The starting design is a 118-residue nanobody modelled against an archaeal MJ1316 RNA cyclic group end recognition domain-containing protein. All structures and binding effects described here are predicted by computation, and none has been measured.

Target sequence: MKEHPLKAILSKIMRGGSDPSEFELAYVHRGAVDDQMIIRVSEIARLGKGSFLLRDGETQIPFHRVLYVLDGKKTLLWRKRQREIA

Starting nanobody: EVQLVESGGGLVQPGGSLTLSCAASGSTSNIVMMAWYRQAPGKKRELVAGIVGDDFLLYMDSVKGRFTISRDNAKNSVYLQMNSLRAEDTAVYYCAARELGSYNYYYWGQGTLVTVSS

Co-folded model of the target and the binder:
């Protein structure tokens, strides 16, 4: 069963050696300002197979809605392919 | 603090072109995103185009293929090349910048008016 590439990246950040609060993640959120939400990776409680759950215990975001992940040095660790951006 | 100064707005005929410029000054080293927003009378402010990091580009659907955002890091400036302008592009265009980790806090310029009218 295929694992989304983003799961491996987020898992590495969350397991340690890094401070997850230094990593920024943006995902598509219709109705929000700019139609996107920006969170720190530290706000992720749990990684699922195709989605992640936030620490509120209720918000589940599919990996395919993620636009990009940045590290604390403003480097794009991952980004959605341009033609896949809604 | 970051200051943003826009220029390049004006009156143009439908089908015409304009280039908007935005210069950033002040404490710019932590800026992770620069973008152009616009607001037409009676409408909410909307993202037109943005650059995140070095080269992640965002465009609203209605401007794809007509507008191009670019950046000159040496001048701390961002540009919006607007081609094939239409009446619905009439708005005040705002330069915006966001620092890494500042989530919903944006620095805003004062805006530059673009009017597309015959």
């Amino acid at each position: 069963m295929k694992e989304h590439p983003l799961k491996a990246i987020l898992s590495k950040i969350m397991r340690g050696g890094s401070d997850p609060s230094e990593f920024e993640l943006a995902y598509v959120h219709r109705g929000a300002v700019d139609d996107q939400m920006i969170i720190r990776v530290s706000e992720i409680a749990r990684l699922g197979k195709g989605s992640f759950l936030l620490r509120d215990g209720e918000t589940q975001i599919p990996f395919h809605r993620v636009l990009y992940v940045l590290d604390g040095k403003k480097t794009l660790l991952w980004r959605k392919r341009q033609r896949e951006i809604a | 603090e970051v200051q943003l100064v826009e220029s390049g707005g004006g009156l143009v005929q439908p089908g015409g072109s304009l280039t908007l410029s935005c210069a950033a000054s002040g404490s710019t080293s932590n800026i992770v995103m620069m973008a152009w927003y616009r607001q037409a009378p009676g409408k909410k402010r909307e993202l037109v185009a943005g650059i995140v990091g070095d080269d992640f580009l965002l465009y609203m659907d209605s401007v794809k293929g007509r507008f191009t955002i670019s950046r000159d890091n040496a001048k701390n400036s961002v540009y919006l090349q607007m081609n094939s302008l239409r009446a619905e592009d009439t708005a005040v265009y705002y330069c915006a910048a966001r620092e890494l980790g500042s989530y919903n806090y944006y620095y805003w310029g004062q805006g530059t008016l673009v009017t597309v009218s015959s």

Numbering is sequential along each chain and follows no antibody scheme. Residues belong to the nanobody unless marked as the target's.

All three CDRs meet a surface made mostly of strands and loops. CDR1 lies by target L70 and K74, while CDR2 covers target L67 and Y68 and extends toward the target's C-terminal end. CDR3 reaches across target E24, I38 and R40, and framework Y37 touches target D34. This design is the first reference, and a mutant takes over that role only by scoring above it.

## Mutant 1: F56→Q

F56 in CDR2 nestles among target L67, Y68, L76, R79 and I85. Replacing it with glutamine has a negative predicted effect. The mutant cannot be placed reliably on the target, but a small polar amide is probably a poor substitute for an aromatic ring in this largely nonpolar patch.

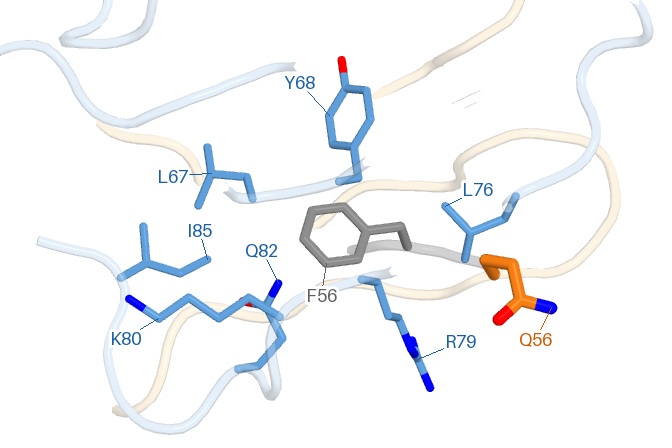
F56→Q, with the old side chain in gray, the new one in orange, and target residues including L67, Y68, L76, R79 and I85 in blue. Dashes in these pictures mark polar contacts in a single prediction; the text goes by what most predictions agree on, which may be fewer bonds.

## Mutant 2: R98→V

R98 in CDR3 forms a salt bridge with target E24, hydrogen-bonds to target Y68 and rests on target I38. Valine here is predicted to be harmful. No dependable model of the complex emerges, though valine lacks the charge, reach and hydrogen-bond donors that arginine appears to use.

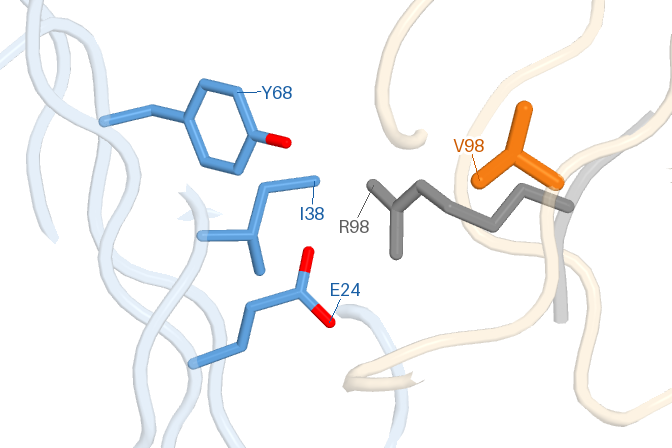
R98→V overlaid on the reference pose, with target E24, I38 and Y68.

## Mutant 3: I31→L

I31 in CDR1 makes a backbone hydrogen bond to target K74. The leucine mutant scores about level with the reference. L31 only grazes that lysine, and Y37 loses its hydrogen bond to target D34, which suggests that neither bond is decisive.

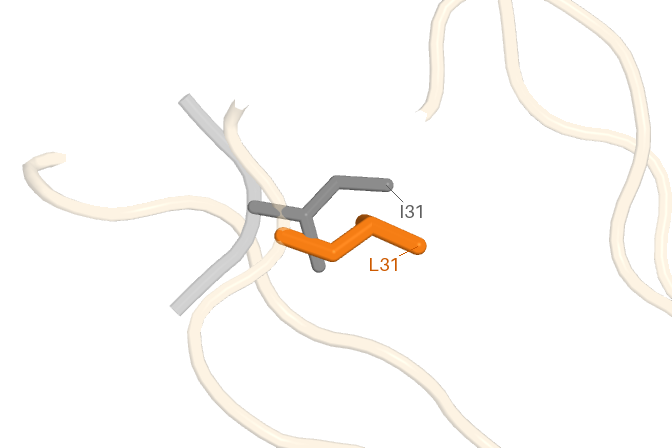
I31→L, with no target residue near enough to be drawn.

## Mutant 4: V32→D

V32 in CDR1 sits against target L70 and K74. With aspartate in its place, the design scores below the reference. Its position on the target is uncertain; a likely cause is the cost of pressing a charge against leucine and the hydrocarbon stem of lysine.

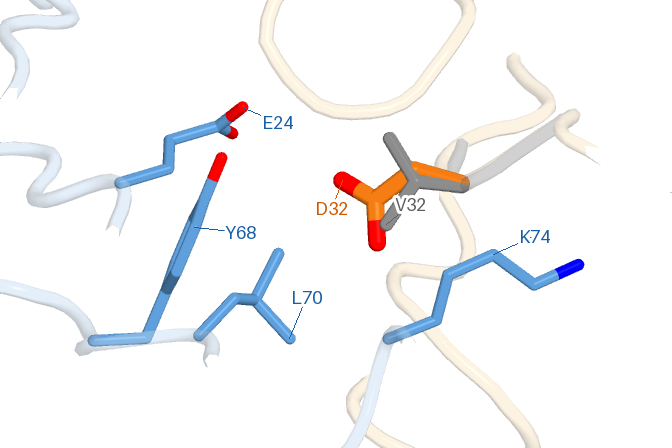
V32→D superimposed on the reference pose, with target E24, Y68, L70 and K74.

## Mutant 5: L58→Y

L58 in CDR2 has only glancing contact with target Q36 and I85. Tyrosine is predicted to be tolerated, with no advantage, so it is not kept. Y58 hydrogen-bonds to target Q36 and N104 to the backbone of target I38, while Y37 loses its bond to target D34 and F56 leaves target L76. These gains and losses may cancel.

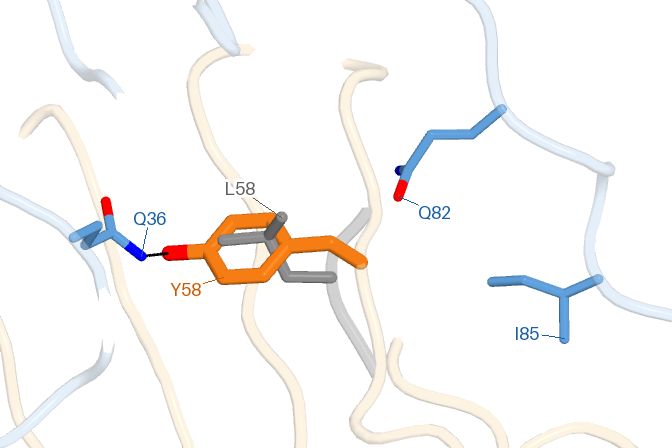
L58→Y beside target Q36, Q82 and I85.

## Mutant 6: Y103→R

Y103 in CDR3 lies along target I38, I39 and R40, hydrogen-bonding to the last. The predicted effect of arginine is positive, and this mutant becomes the reference.

R103 stays against target I38, bonds to its backbone and forms a salt bridge with target E43 in a helix. Nearby, L100 gains a backbone hydrogen bond to target R40 and leaves target G72. The benefit plausibly comes from a long cationic side chain reaching an acid that tyrosine does not engage.

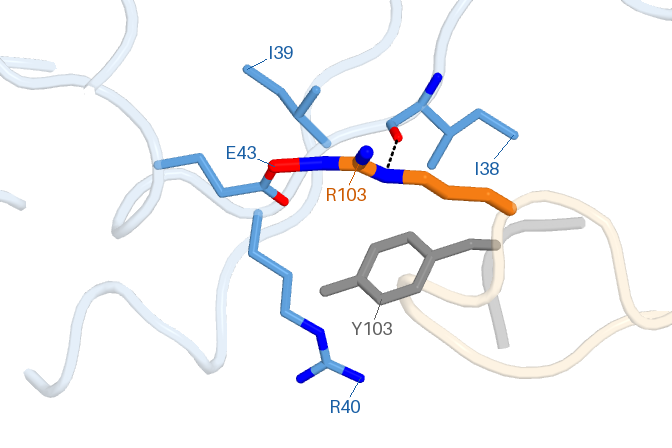
Y103→R with target I38, I39, R40 and E43.

## Mutant 7: L100→S

L100 in CDR3 now leans on target E22 and E24, besides its backbone bond to target R40. The replacement with serine is predicted to be damaging. S100 merely brushes target E24, and although F56 gains contact with target Q82, serine seems too small to cover the surface that leucine does.

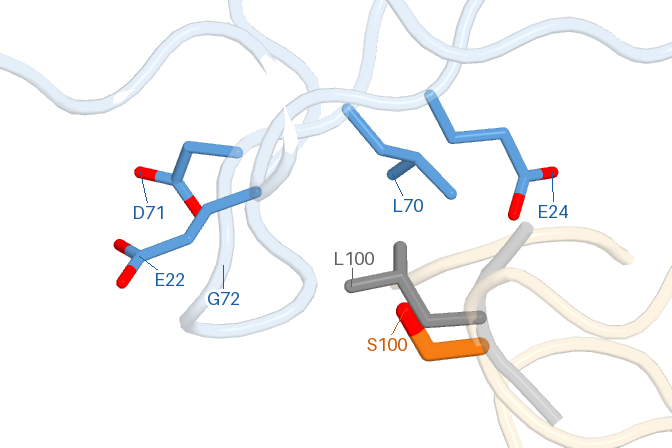
L100→S among target E22, E24, L70, D71 and G72.

## Mutant 8: G101→L

G101 in CDR3 meets target E24 through a backbone hydrogen bond. Leucine is predicted to be advantageous and joins R103 in the reference.

L101 fits against target E22, F23, E24 and R40, with backbone bonds to the last two. L100 gives up its own bond to target R40 but settles against target G72 and K74. Leucine probably fills space that glycine leaves empty, since even charged target residues offer hydrocarbon stems to rest on.

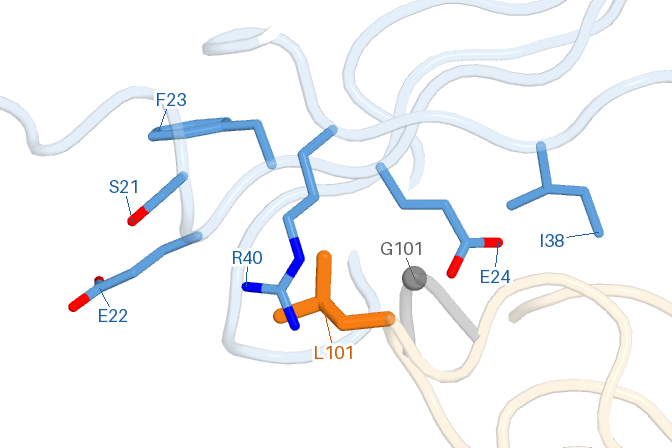
G101→L with target S21, E22, F23, E24, I38 and R40.

## Mutant 9: L57→K

L57 in CDR2 has a backbone hydrogen bond to target Q82. Lysine is predicted to be harmless but no improvement, and the reference stands. K57 only skims target Q82 and I85, so this position appears to contribute little.

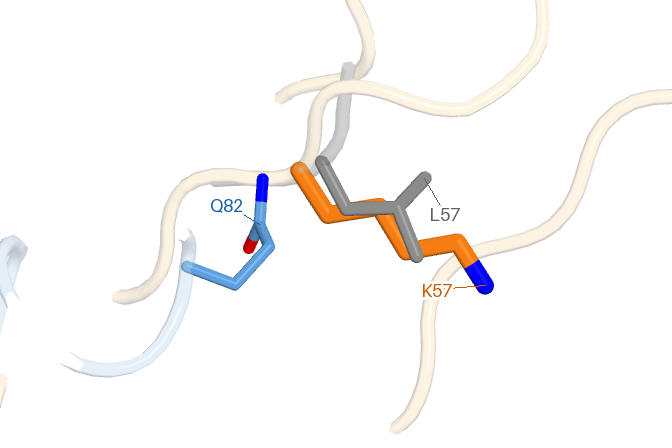
L57→K next to target Q82.

## Mutant 10: I31→L

I31 still makes its backbone bond to target K74, and this time leucine is introduced alongside R103 and L101. The predicted effect is neutral. L31 retains the bond, as a main-chain interaction readily allows, while V32 slips off target L70 at no evident cost.

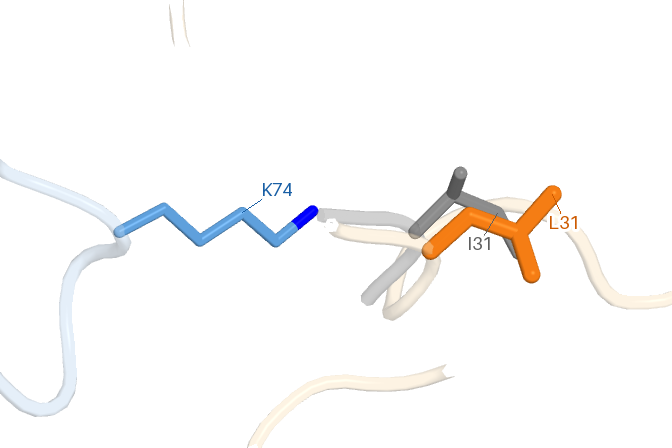
I31→L next to target K74.

## Mutant 11: S29→N

S29 in CDR1 also makes a backbone hydrogen bond to target K74. Asparagine scores about the same as serine and is not carried forward. The bond persists, presumably because it does not depend on the side chain.

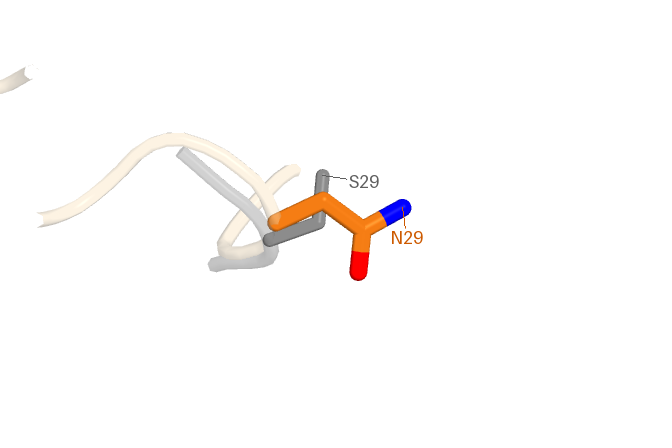
S29→N, with no target residue within drawing distance.

## Mutant 12: V32→E

Glutamate replaces V32, which rests on target L70 and K74. The predicted effect is strongly negative. No trustworthy pose is available to explain the size of the drop. Taken with the aspartate mutant, it suggests that this site disfavors acidic side chains despite the target's nearby lysine, perhaps partly because target E24 is also close.

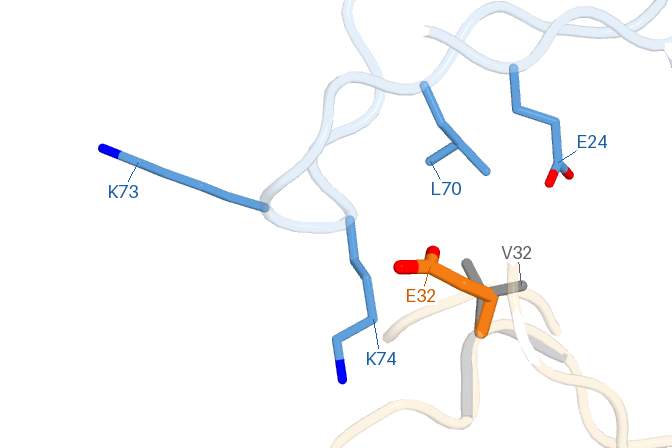
V32→E laid over the reference pose, with target E24, L70, K73 and K74.

## Mutant 13: G53→V

G53 in CDR2 hardly reaches target K74. The valine mutant scores above the reference and succeeds it, retaining R103 and L101.

V53 lies against target L70 and L76, and covering these leucines with a compact nonpolar group is the likely benefit. Other shifts may contribute too: L47 meets target V33, and K64 and N104 bond to the backbone of target I85 and Q36, respectively. Meanwhile, I31 loses its bond to target K74, and Y37 parts from target D34.

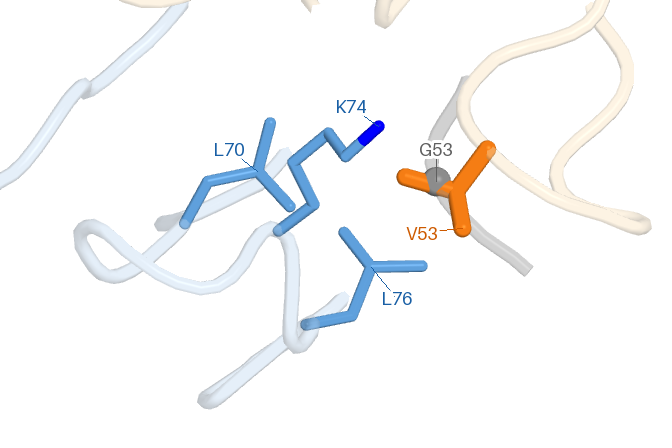
G53→V with target L70, K74 and L76.

## Mutant 14: L101→G

L101, which covers target E22, F23, E24 and R40, returns to glycine. The replacement is predicted to be harmful, so leucine stays. The backbone bonds to target E24 and R40 survive, pointing to side-chain packing as the source of leucine's advantage.

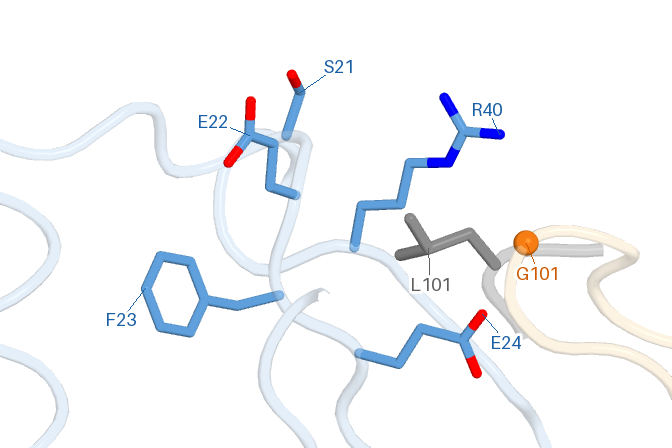
L101→G beside target S21, E22, F23, E24 and R40.

## Mutant 15: D55→Y

D55 in CDR2 engages target R79 with both a salt bridge and a backbone hydrogen bond. Tyrosine at this position scores below the reference. Y55 instead lies against target L76, a nonpolar contact that apparently cannot repay the lost pairing with arginine.

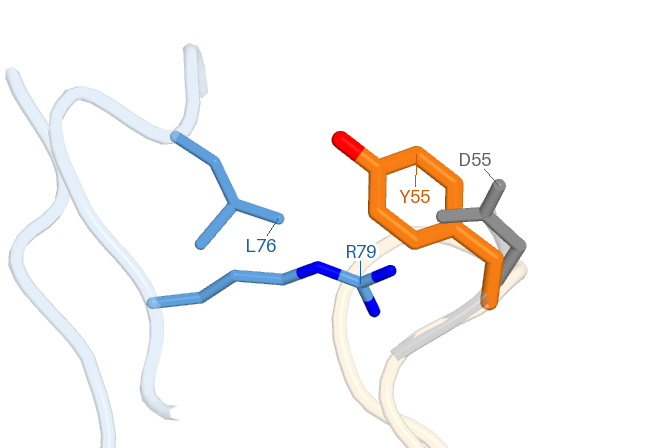
D55→Y with target L76 and R79.

## Mutant 16: L57→A

L57, with its backbone bond to target Q82, is shortened to alanine. The replacement is predicted to be tolerated, leaving the reference unchanged. A57 keeps the bond, and as with lysine, the identity of the side chain seems to matter little.

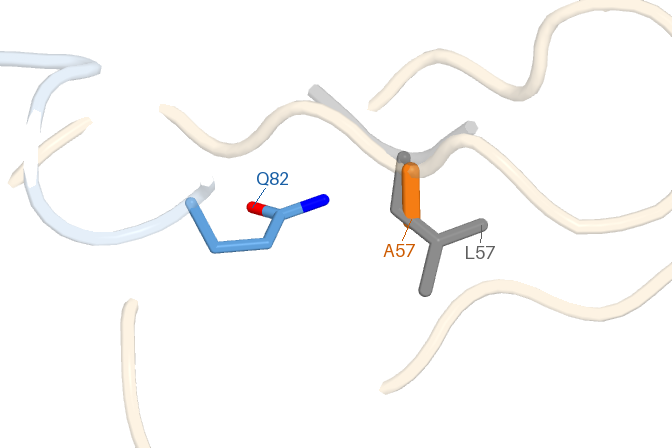
L57→A beside target Q82.

## Mutant 17: L101→K

Lysine takes the place of L101 against target E22, F23, E24 and R40. Its predicted effect is negative. K101 keeps the backbone bonds and forms a salt bridge with target E22, but leucine's packing is gone.

Elsewhere, M33 meets target Q36 and D54 gains a backbone bond to target R79. However, V53 leaves target L70, D55 loses its salt bridge, and N104 loses its bond to target Q36. These shifts blur the cause, but the lysine and glycine results together suggest that nonpolar bulk matters more here than charge pairing.

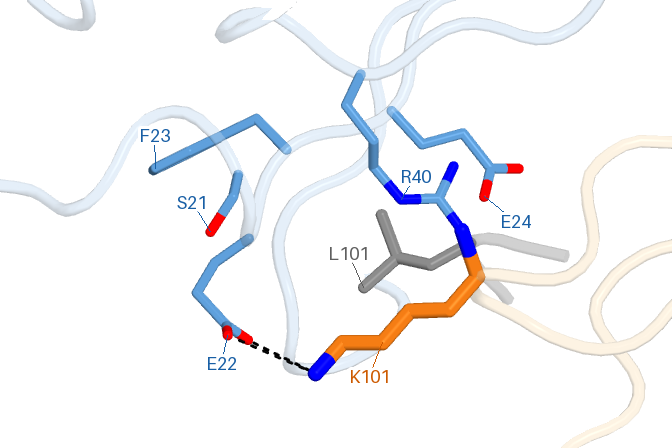
L101→K among target S21, E22, F23, E24 and R40.

## The resulting design

The best design overall is mutant 13, which carries G53→V, G101→L and Y103→R and scores far above the starting nanobody in the predictions.

Final sequence: EVQLVESGGGLVQPGGSLTLSCAASGSTSNIVMMAWYRQAPGKKRELVAGIVVDDFLLYMDSVKGRFTISRDNAKNSVYLQMNSLRAEDTAVYYCAARELLSRNYYYWGQGTLVTVSS

Its interface is modelled with confidence, although framework E46 sits near the like-charged target D34, a possible repulsion that none of these mutants tests.

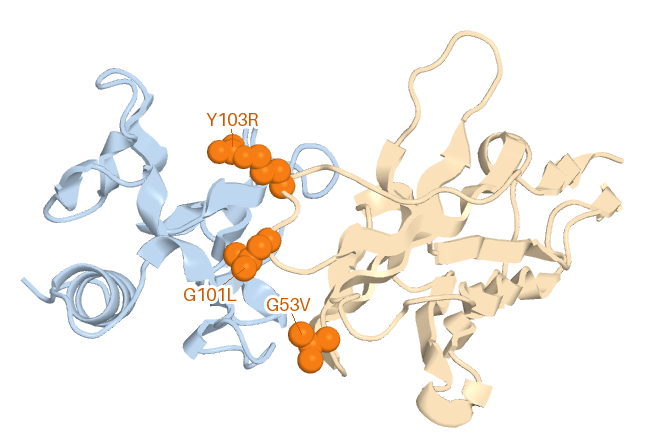
The whole final complex, with the target in pale blue, the nanobody in pale orange and side chains that differ from the start as orange spheres.

## What this target wants from a binder

The predictions favor nonpolar cover over the target patch around L67, Y68, L70 and L76, supplied by an aromatic ring at binder position 56 and compact valines at 32 and 53. In CDR3, they favor leucines at 100 and 101 over the target surface around E24, even though much of that surface is charged.

Charges are favored at particular sites: R98 opposite target E24, R103 opposite target E43, and D55 opposite target R79. Binder positions 29, 31 and 57, whose contacts are mainly through the backbone, accept the replacements tried without gain, as does position 58.

The predictions argue against an acid at binder position 32, especially glutamate, and against smaller polar residues at 56 or 100. They also disfavor trading the salt bridges of D55 or R98 for uncharged side chains, or giving up the nonpolar bulk of L101, even in exchange for a new salt bridge.